# Fitting an antibody Fv to a DUF5318 domain-containing protein

The site on this DUF5318 domain-containing protein from Actinomycetota posed a mixed chemical problem. Its strands displayed aromatic and aliphatic side chains, while the adjoining loops and helix carried charges of both signs. A binder had to cover nonpolar surface without leaving charged groups deprived of both water and partners.

All structures and binding effects described here were predicted by computation, not measured.

Target sequence: MLATVDYTLAKRALLNDVRTGMTSWTDVCDAHPELMRAAKHVGESSRRDCPVCSKTKLRLVTYVYGDGLREENGRVWPLDVGLSMAADRPGSWCYVVEVCVECQWNHLSEAFVARAV

Starting Fv: VH: DVQLQESGPSLVKPSQTLSLTCSVTGDSVKYDLWSWIRKFPGNRLEYMGYVIHHLTILYNPSLKSRISITRDTSKNQYYLDLNSVTTEDTATYYCANFLPEYWGQGTLVTVSA VL: DIVLTQSPATLSVTPGNSVSLSCRASQSDVSNFHWYQQKSHESPRLLIKYATELASGIPSRFSGSGSGTDFTLSINSVETEDFGMYFCQQSSPDTATFGGGTKLEIK

Predicted complex (target, then binder):
């Protein structure tokens, strides 16, 4: 069974670098326009505030990679659509992304490999 | 046609930083998973890490204190920085996409005084 | 923390004969399992993806089988162009590992 990767520690380390000035906030608030559109329109609301701007709750979307995806491979999807696509294709890599629609913060929240059902 | 090409120094001194560039043509670096893999003398392959679009990077735990993988979407390139190298870092370095399916030609980097 | 053990380390074969290469995973239920070929002075080439699927452009004399912890790459009627190194690989979002390789050489 493939495990789910939790990115909380990596996120914390990056945010500490931003807080201490080792990394500029403009280098972490750089979500691609396609990611922003997906997060705004179909992203799932989470209960967590943006760790950079604190102005809104983070949105969740999914990247999916796998054989048989063709043009869909590596594109961003609404969370539930991405999970459904992965369920149909065992062995697909799924990356759940948190996005702030106000300041464009973005970071991996979790990742996993889809299992056969 | 997707093509990947490594570039950078072929000789690096111990304790320095090894910096390599992967130039990607035929696809956009912002829409795939992009990795670095190296092959040591003796034919052992090691997956070093990857970046997924402009998001978080995952590194091989054995390298995590020394490695940085970054990208520049305007140049359609991604990069490897490996700090504090030793002669044990002598290897052929490959850039590659997801799976991987597409590989660069590979570039031999020798670490010696 | 998955170790892939390939055997044999070296396999000598006369062209025209068939061979099987073994890869054993230290943990079961690996679903992202692939085989690569690397000839001298060339980059690795994907042969088999997801344990059994022939990659694009790969001759049908190559095939993959296996599940759980035991995986096999088979080459029917080895051709001179097939000599080189063969690597198995598994991957997940938090780790990716290669086997130590099998060298296929002319007898």

Binder residues are marked HC (heavy chain) or LC (light chain), and unmarked residues are the target's. Numbering is sequential along each chain. Each step edited the parent, the best design up to that point.

## 1. Four edits across both chains

Together, HC p.Leu33Val, HC p.Ile52Leu, HC p.Phe98Ile and LC p.Lys49Asn were predicted to impair binding severely. In the parent, the HC residues, one from each CDR, covered Tyr63, Tyr65, Trp93 and Tyr95, while LC Lys49 paired with Asp67. The variant could not be placed reliably, and no single edit could be blamed.

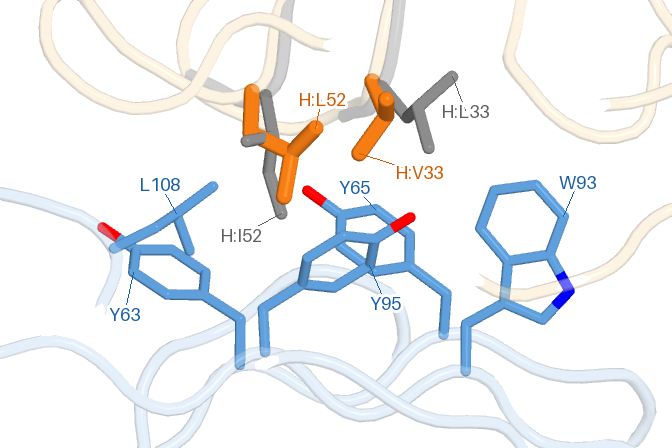
HC p.Ile52Leu and HC p.Leu33Val overlaid on the parent's pose near Tyr63, Tyr65, Trp93 and Tyr95, with old side chains gray, new ones orange and target residues blue. Each close-up shows one of several predicted models, with close polar atoms joined by dashes; the description keeps to bonds found in a majority of the models.

## 2. HC p.Ile52Ala

This CDR-H2 truncation was predicted to destabilize the complex greatly. HC Ile52 had rested against Tyr63, Tyr65 and Tyr95, and with alanine no dependable binding mode emerged. This parent probably relied on the branched side chain to fill the space among those rings.

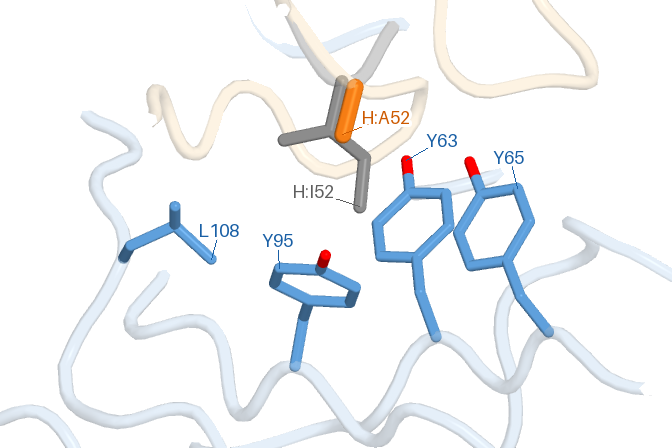
HC p.Ile52Ala superimposed on the parent's pose, with Tyr63, Tyr65 and Tyr95.

## 3. HC p.Phe98Ser

With this CDR-H3 edit, the Fv was predicted to bind far worse. The phenyl ring had lain against Gly66 and Trp93, and the variant's placement was uncertain. A small hydroxyl side chain presumably could not replace that aromatic packing.

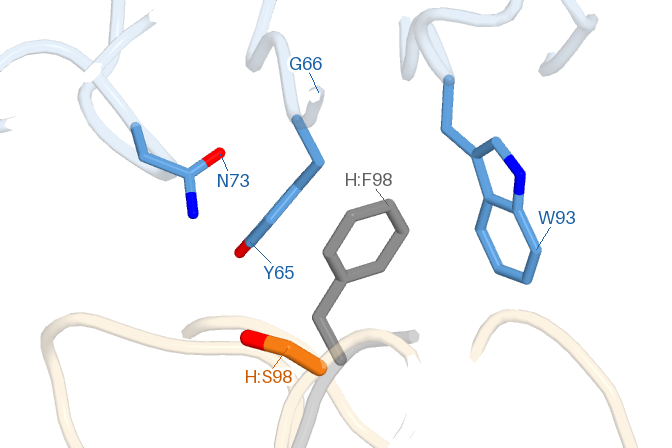
HC p.Phe98Ser overlaid on the parent's pose beside Gly66 and Trp93.

## 4. HC p.His54Phe

This CDR-H2 edit was predicted to improve binding and was carried forward. The histidine had touched His32, whereas the more hydrophobic phenylalanine had no consistent partner in this model. Elsewhere, HC Asp32 gained a hydrogen bond to Asn73 and LC Pro93 reached Tyr95, while HC Leu55 left Val97. The ring's own contacts did not explain the gain.

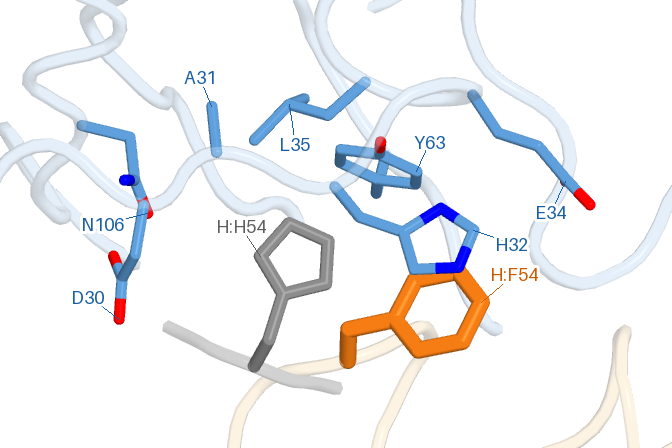
HC p.His54Phe with His32, Glu34, Leu35 and Tyr63.

## 5. LC p.Lys49Ser

Serine at this framework position was predicted to destabilize the complex. Lysine had packed against Asp67 and formed a salt bridge with it, but the short, neutral serine made no lasting contact. Loss of the charge pair was the likely cause, although LC Ser31 also parted from Val113.

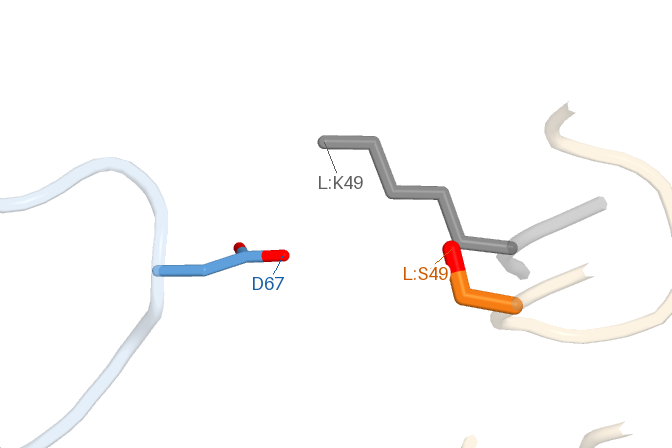
LC p.Lys49Ser with Asp67.

## 6. Four edits in CDR-H2 and CDR-L1

The combination of HC p.Ile52Ser, HC p.His53Leu, LC p.Asp29Ile and LC p.Ser31Ala was predicted to bind worse. HC Ser52 kept Tyr65 but lost Tyr95. HC Leu53 merely grazed Glu34 and Tyr65, whereas histidine had packed against Glu34 and Tyr63. The new LC side chains made little contact, though LC Val30 reached Arg115. Thinner tyrosine packing may have been responsible, but the effects could not be separated.

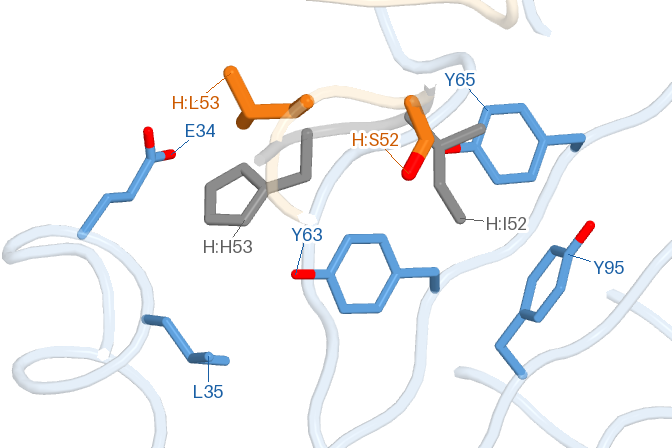
HC p.His53Leu and HC p.Ile52Ser with Glu34, Tyr63, Tyr65 and Tyr95.

## 7. Four edits in CDR-H1, CDR-L1 and CDR-L3

HC p.Tyr31His, HC p.Leu33Pro, LC p.Asn32Glu and LC p.Pro93Leu were jointly predicted to impair binding greatly. In the parent, HC Tyr31 hydrogen-bonded to Gly74 and Arg75, HC Leu33 met Trp93, LC Asn32 brushed the surface, and LC Pro93 sat against Trp93, Tyr95 and Ala111. No trustworthy pose remained. Adding one proline and removing another could have reshaped the loops, but the cause was unresolved.

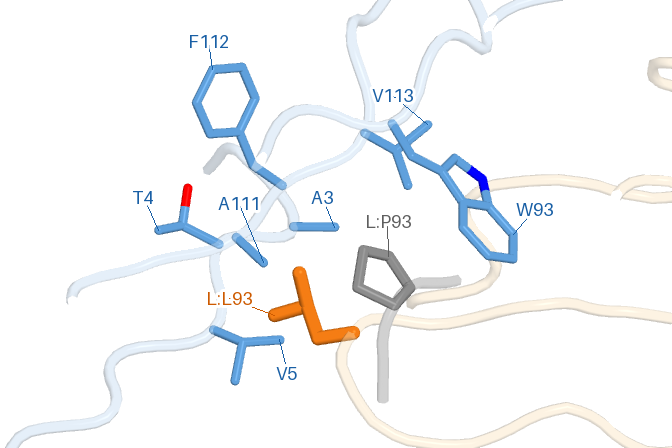
LC p.Pro93Leu superimposed on the parent's pose near Val5, Trp93, Ala111 and Val113.

## 8. LC p.Ser31Ala

On its own, this CDR-L1 edit was predicted to stabilize the complex, and it joined the parent. Alanine retained the Val113 contact and gained a main-chain hydrogen bond with Ala116. HC Ile57 reached Leu108, LC Tyr50 reached Ala116 and LC Phe71 reached Val117, although HC hydrogen bonds to Arg75 and Asn73 were lost. Removing the hydroxyl plausibly suited the nonpolar valine, a benefit hidden among the other edits of step 6.

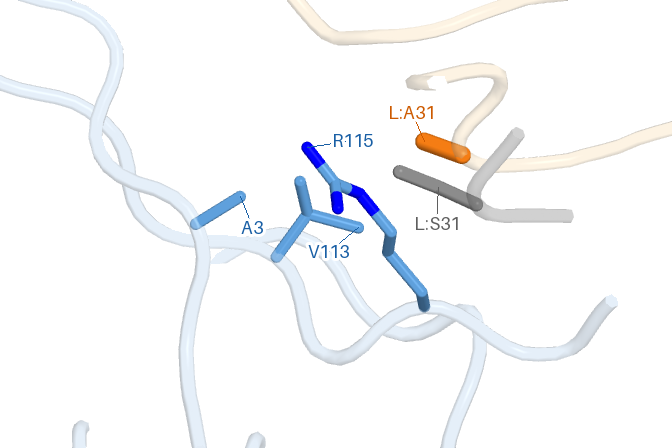
LC p.Ser31Ala with Ala3, Val113 and Arg115.

## 9. LC p.Asp29Arg

This charge reversal in CDR-L1 was predicted to impair binding. Aspartate had only skimmed Arg115, and arginine found no stable partner. LC Ala31 lost its bond to Ala116, and several HC contacts rearranged. Repulsion from Arg115 may have displaced the loop.

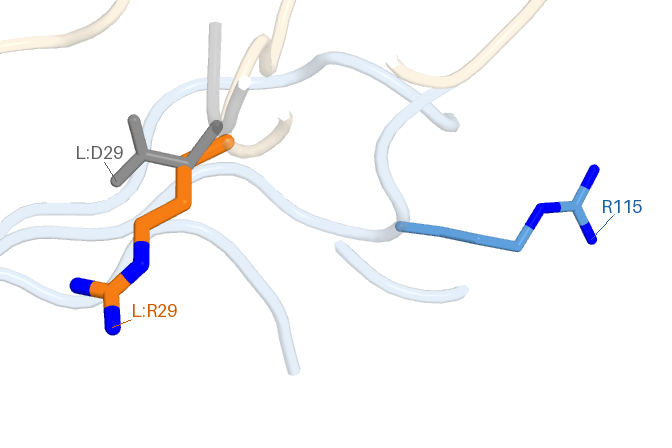
LC p.Asp29Arg with Arg115.

## 10. Four edits across the HC CDRs and CDR-L1

The variant carrying HC p.Tyr31Arg, HC p.Ile52Ala, HC p.Leu99Met and LC p.Asp29Ile was predicted to bind better and became the parent. HC Arg31 hydrogen-bonded to the backbone of Asn73 and Gly74 and lay against Arg75 despite their like charges. LC Ile29 found a nonpolar partner in Val117, and LC Val30 formed a main-chain bond with Ala116. HC Met99 touched Asp67, as leucine had.

HC Ala52 gave up most of its tyrosine packing, and other HC contacts with Gly66, Trp93 and Tyr95 lapsed, while HC Phe54 gained Val97. The truncation from step 2 was thus tolerated here, perhaps because other contacts compensated. No edit could be credited alone.

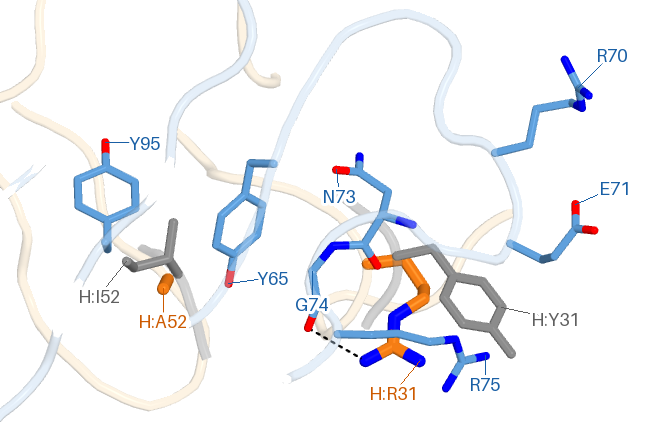
HC p.Tyr31Arg and HC p.Ile52Ala with Tyr65, Asn73, Gly74, Arg75 and Tyr95.

## 11. HC p.His53Leu

Leucine at this CDR-H2 position was predicted to destabilize the complex. Glancing contacts with His32 and Glu34 gave way to an equally faint one with Tyr65, and HC Phe54 shifted from Val97 to Glu34. Histidine may have suited this polar edge better, though such light contacts were thin evidence.

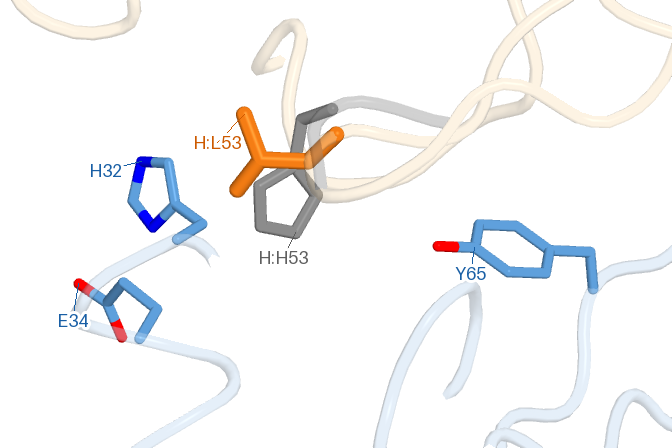
HC p.His53Leu with His32, Glu34 and Tyr65.

## 12. HC p.Phe54Leu

This CDR-H2 variant was predicted to bind much worse. By now the parent's ring nestled among His32, Leu35, Tyr63 and Val97. Leucine kept the first three but exchanged Val97 for Glu34. Nonpolar bulk against a carboxylate may have been costly, but the contacts did not fully explain so large an effect.

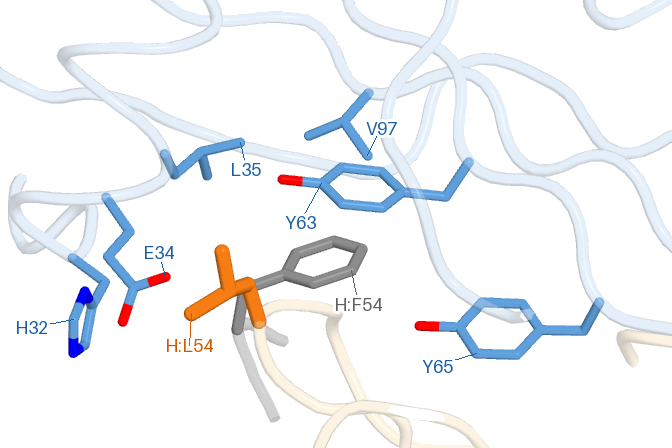
HC p.Phe54Leu with His32, Glu34, Leu35, Tyr63 and Val97.

## 13. HC p.Leu55Asp

Introducing this acid into CDR-H2 was predicted to impair binding severely. Leucine had covered Val97 and Leu108, whereas aspartate hydrogen-bonded to His32. The LC Val30 bond to Ala116 also disappeared. The new polar contact apparently could not repay the lost hydrophobic packing and the cost of desolvating a charge.

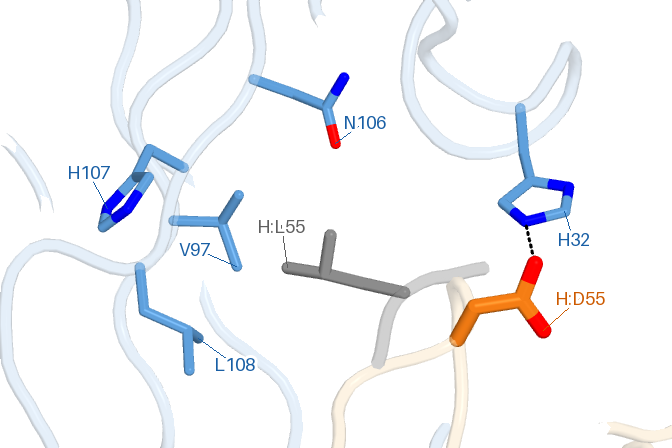
HC p.Leu55Asp with His32, Val97 and Leu108.

## 14. HC p.Phe54Ile

This edit was predicted to leave binding essentially unchanged, so the parent kept phenylalanine. Isoleucine held His32, Leu35 and Tyr63 but lost Val97, suggesting that losing Val97 alone did not account for step 12. Unlike leucine, the β-branched isomer did not press on Glu34, which may have mattered.

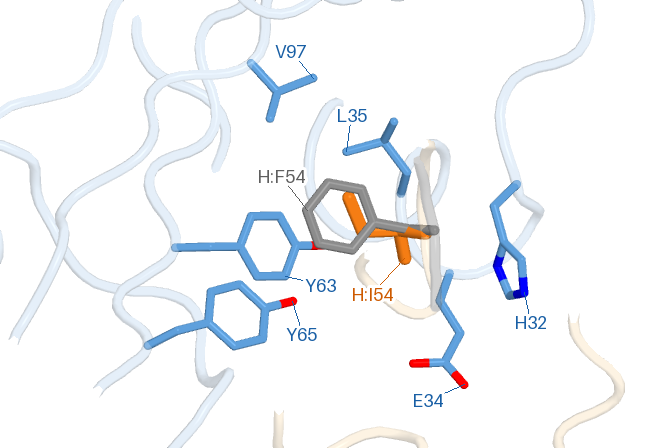
HC p.Phe54Ile with His32, Glu34, Leu35, Tyr63 and Val97.

## 15. LC p.Ser91Asn

This CDR-L3 variant was predicted to bind about as well as the parent and was not retained. Both small polar side chains leaned on Trp93. New contacts with Gly66, Pro90 and Gly91 may have balanced those lost between LC Asn32 and Trp93 and between LC Pro93 and Val113.

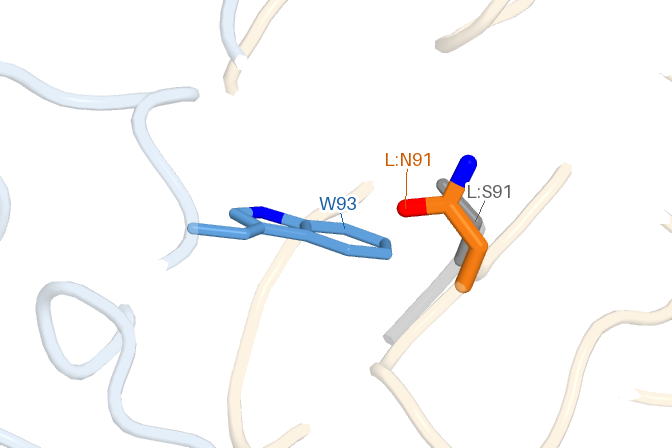
LC p.Ser91Asn with Trp93.

## 16. HC p.Ile57Asp

Aspartate at this CDR-H2 position was predicted to destabilize the complex greatly. Isoleucine had spanned Tyr95 and Leu108, but the carboxylate made no persistent contact, probably because this nonpolar patch could not replace its water. Contacts elsewhere were reshuffled, including loss of the LC Val30 bond to Ala116.

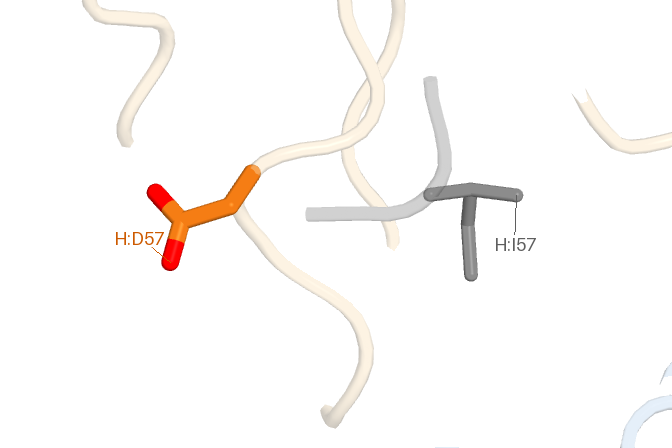
HC p.Ile57Asp with the parent overlaid on the new pose and no target residue near enough to draw.

## The resulting design and what the target favored

The best design came from step 10 and was predicted to bind far better than the start, with a confidently modelled interface. It carried HC p.Tyr31Arg, HC p.Ile52Ala, HC p.His54Phe, HC p.Leu99Met, LC p.Asp29Ile and LC p.Ser31Ala.

Final Fv: VH: DVQLQESGPSLVKPSQTLSLTCSVTGDSVKRDLWSWIRKFPGNRLEYMGYVAHFLTILYNPSLKSRISITRDTSKNQYYLDLNSVTTEDTATYYCANFMPEYWGQGTLVTVSA VL: DIVLTQSPATLSVTPGNSVSLSCRASQSIVANFHWYQQKSHESPRLLIKYATELASGIPSRFSGSGSGTDFTLSINSVETEDFGMYFCQQSSPDTATFGGGTKLEIK

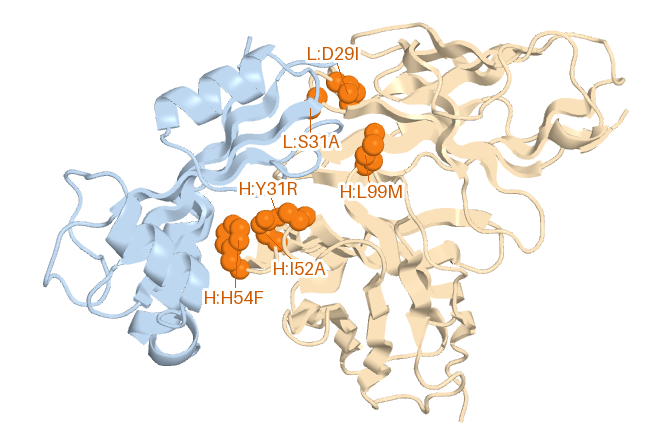
The final complex, with the target pale blue, the binder pale orange and side chains that differ from the start as orange spheres.

The predictions favored nonpolar cover over the strands: aromatic HC Phe98 on Trp93, and aliphatic HC Leu55 and HC Ile57 across Tyr95, Val97 and Leu108. HC Leu33 and LC Pro93 extended that cover, though neither was edited alone. HC position 54 accepted phenylalanine or isoleucine but not leucine, so shape appeared to matter alongside hydrophobicity.

Around this core, they favored positive LC Lys49 opposite Asp67, histidine over leucine at HC position 53, and small, nonpolar LC Ala31 against Val113. The bonds from HC Arg31 to the target backbone and the packing of LC Ile29 against Val117 were supported only as part of a group. The predictions argued against aspartate at HC positions 55 and 57, arginine at LC position 29, serine in place of HC Phe98, and trimming HC position 52 without compensating contacts elsewhere.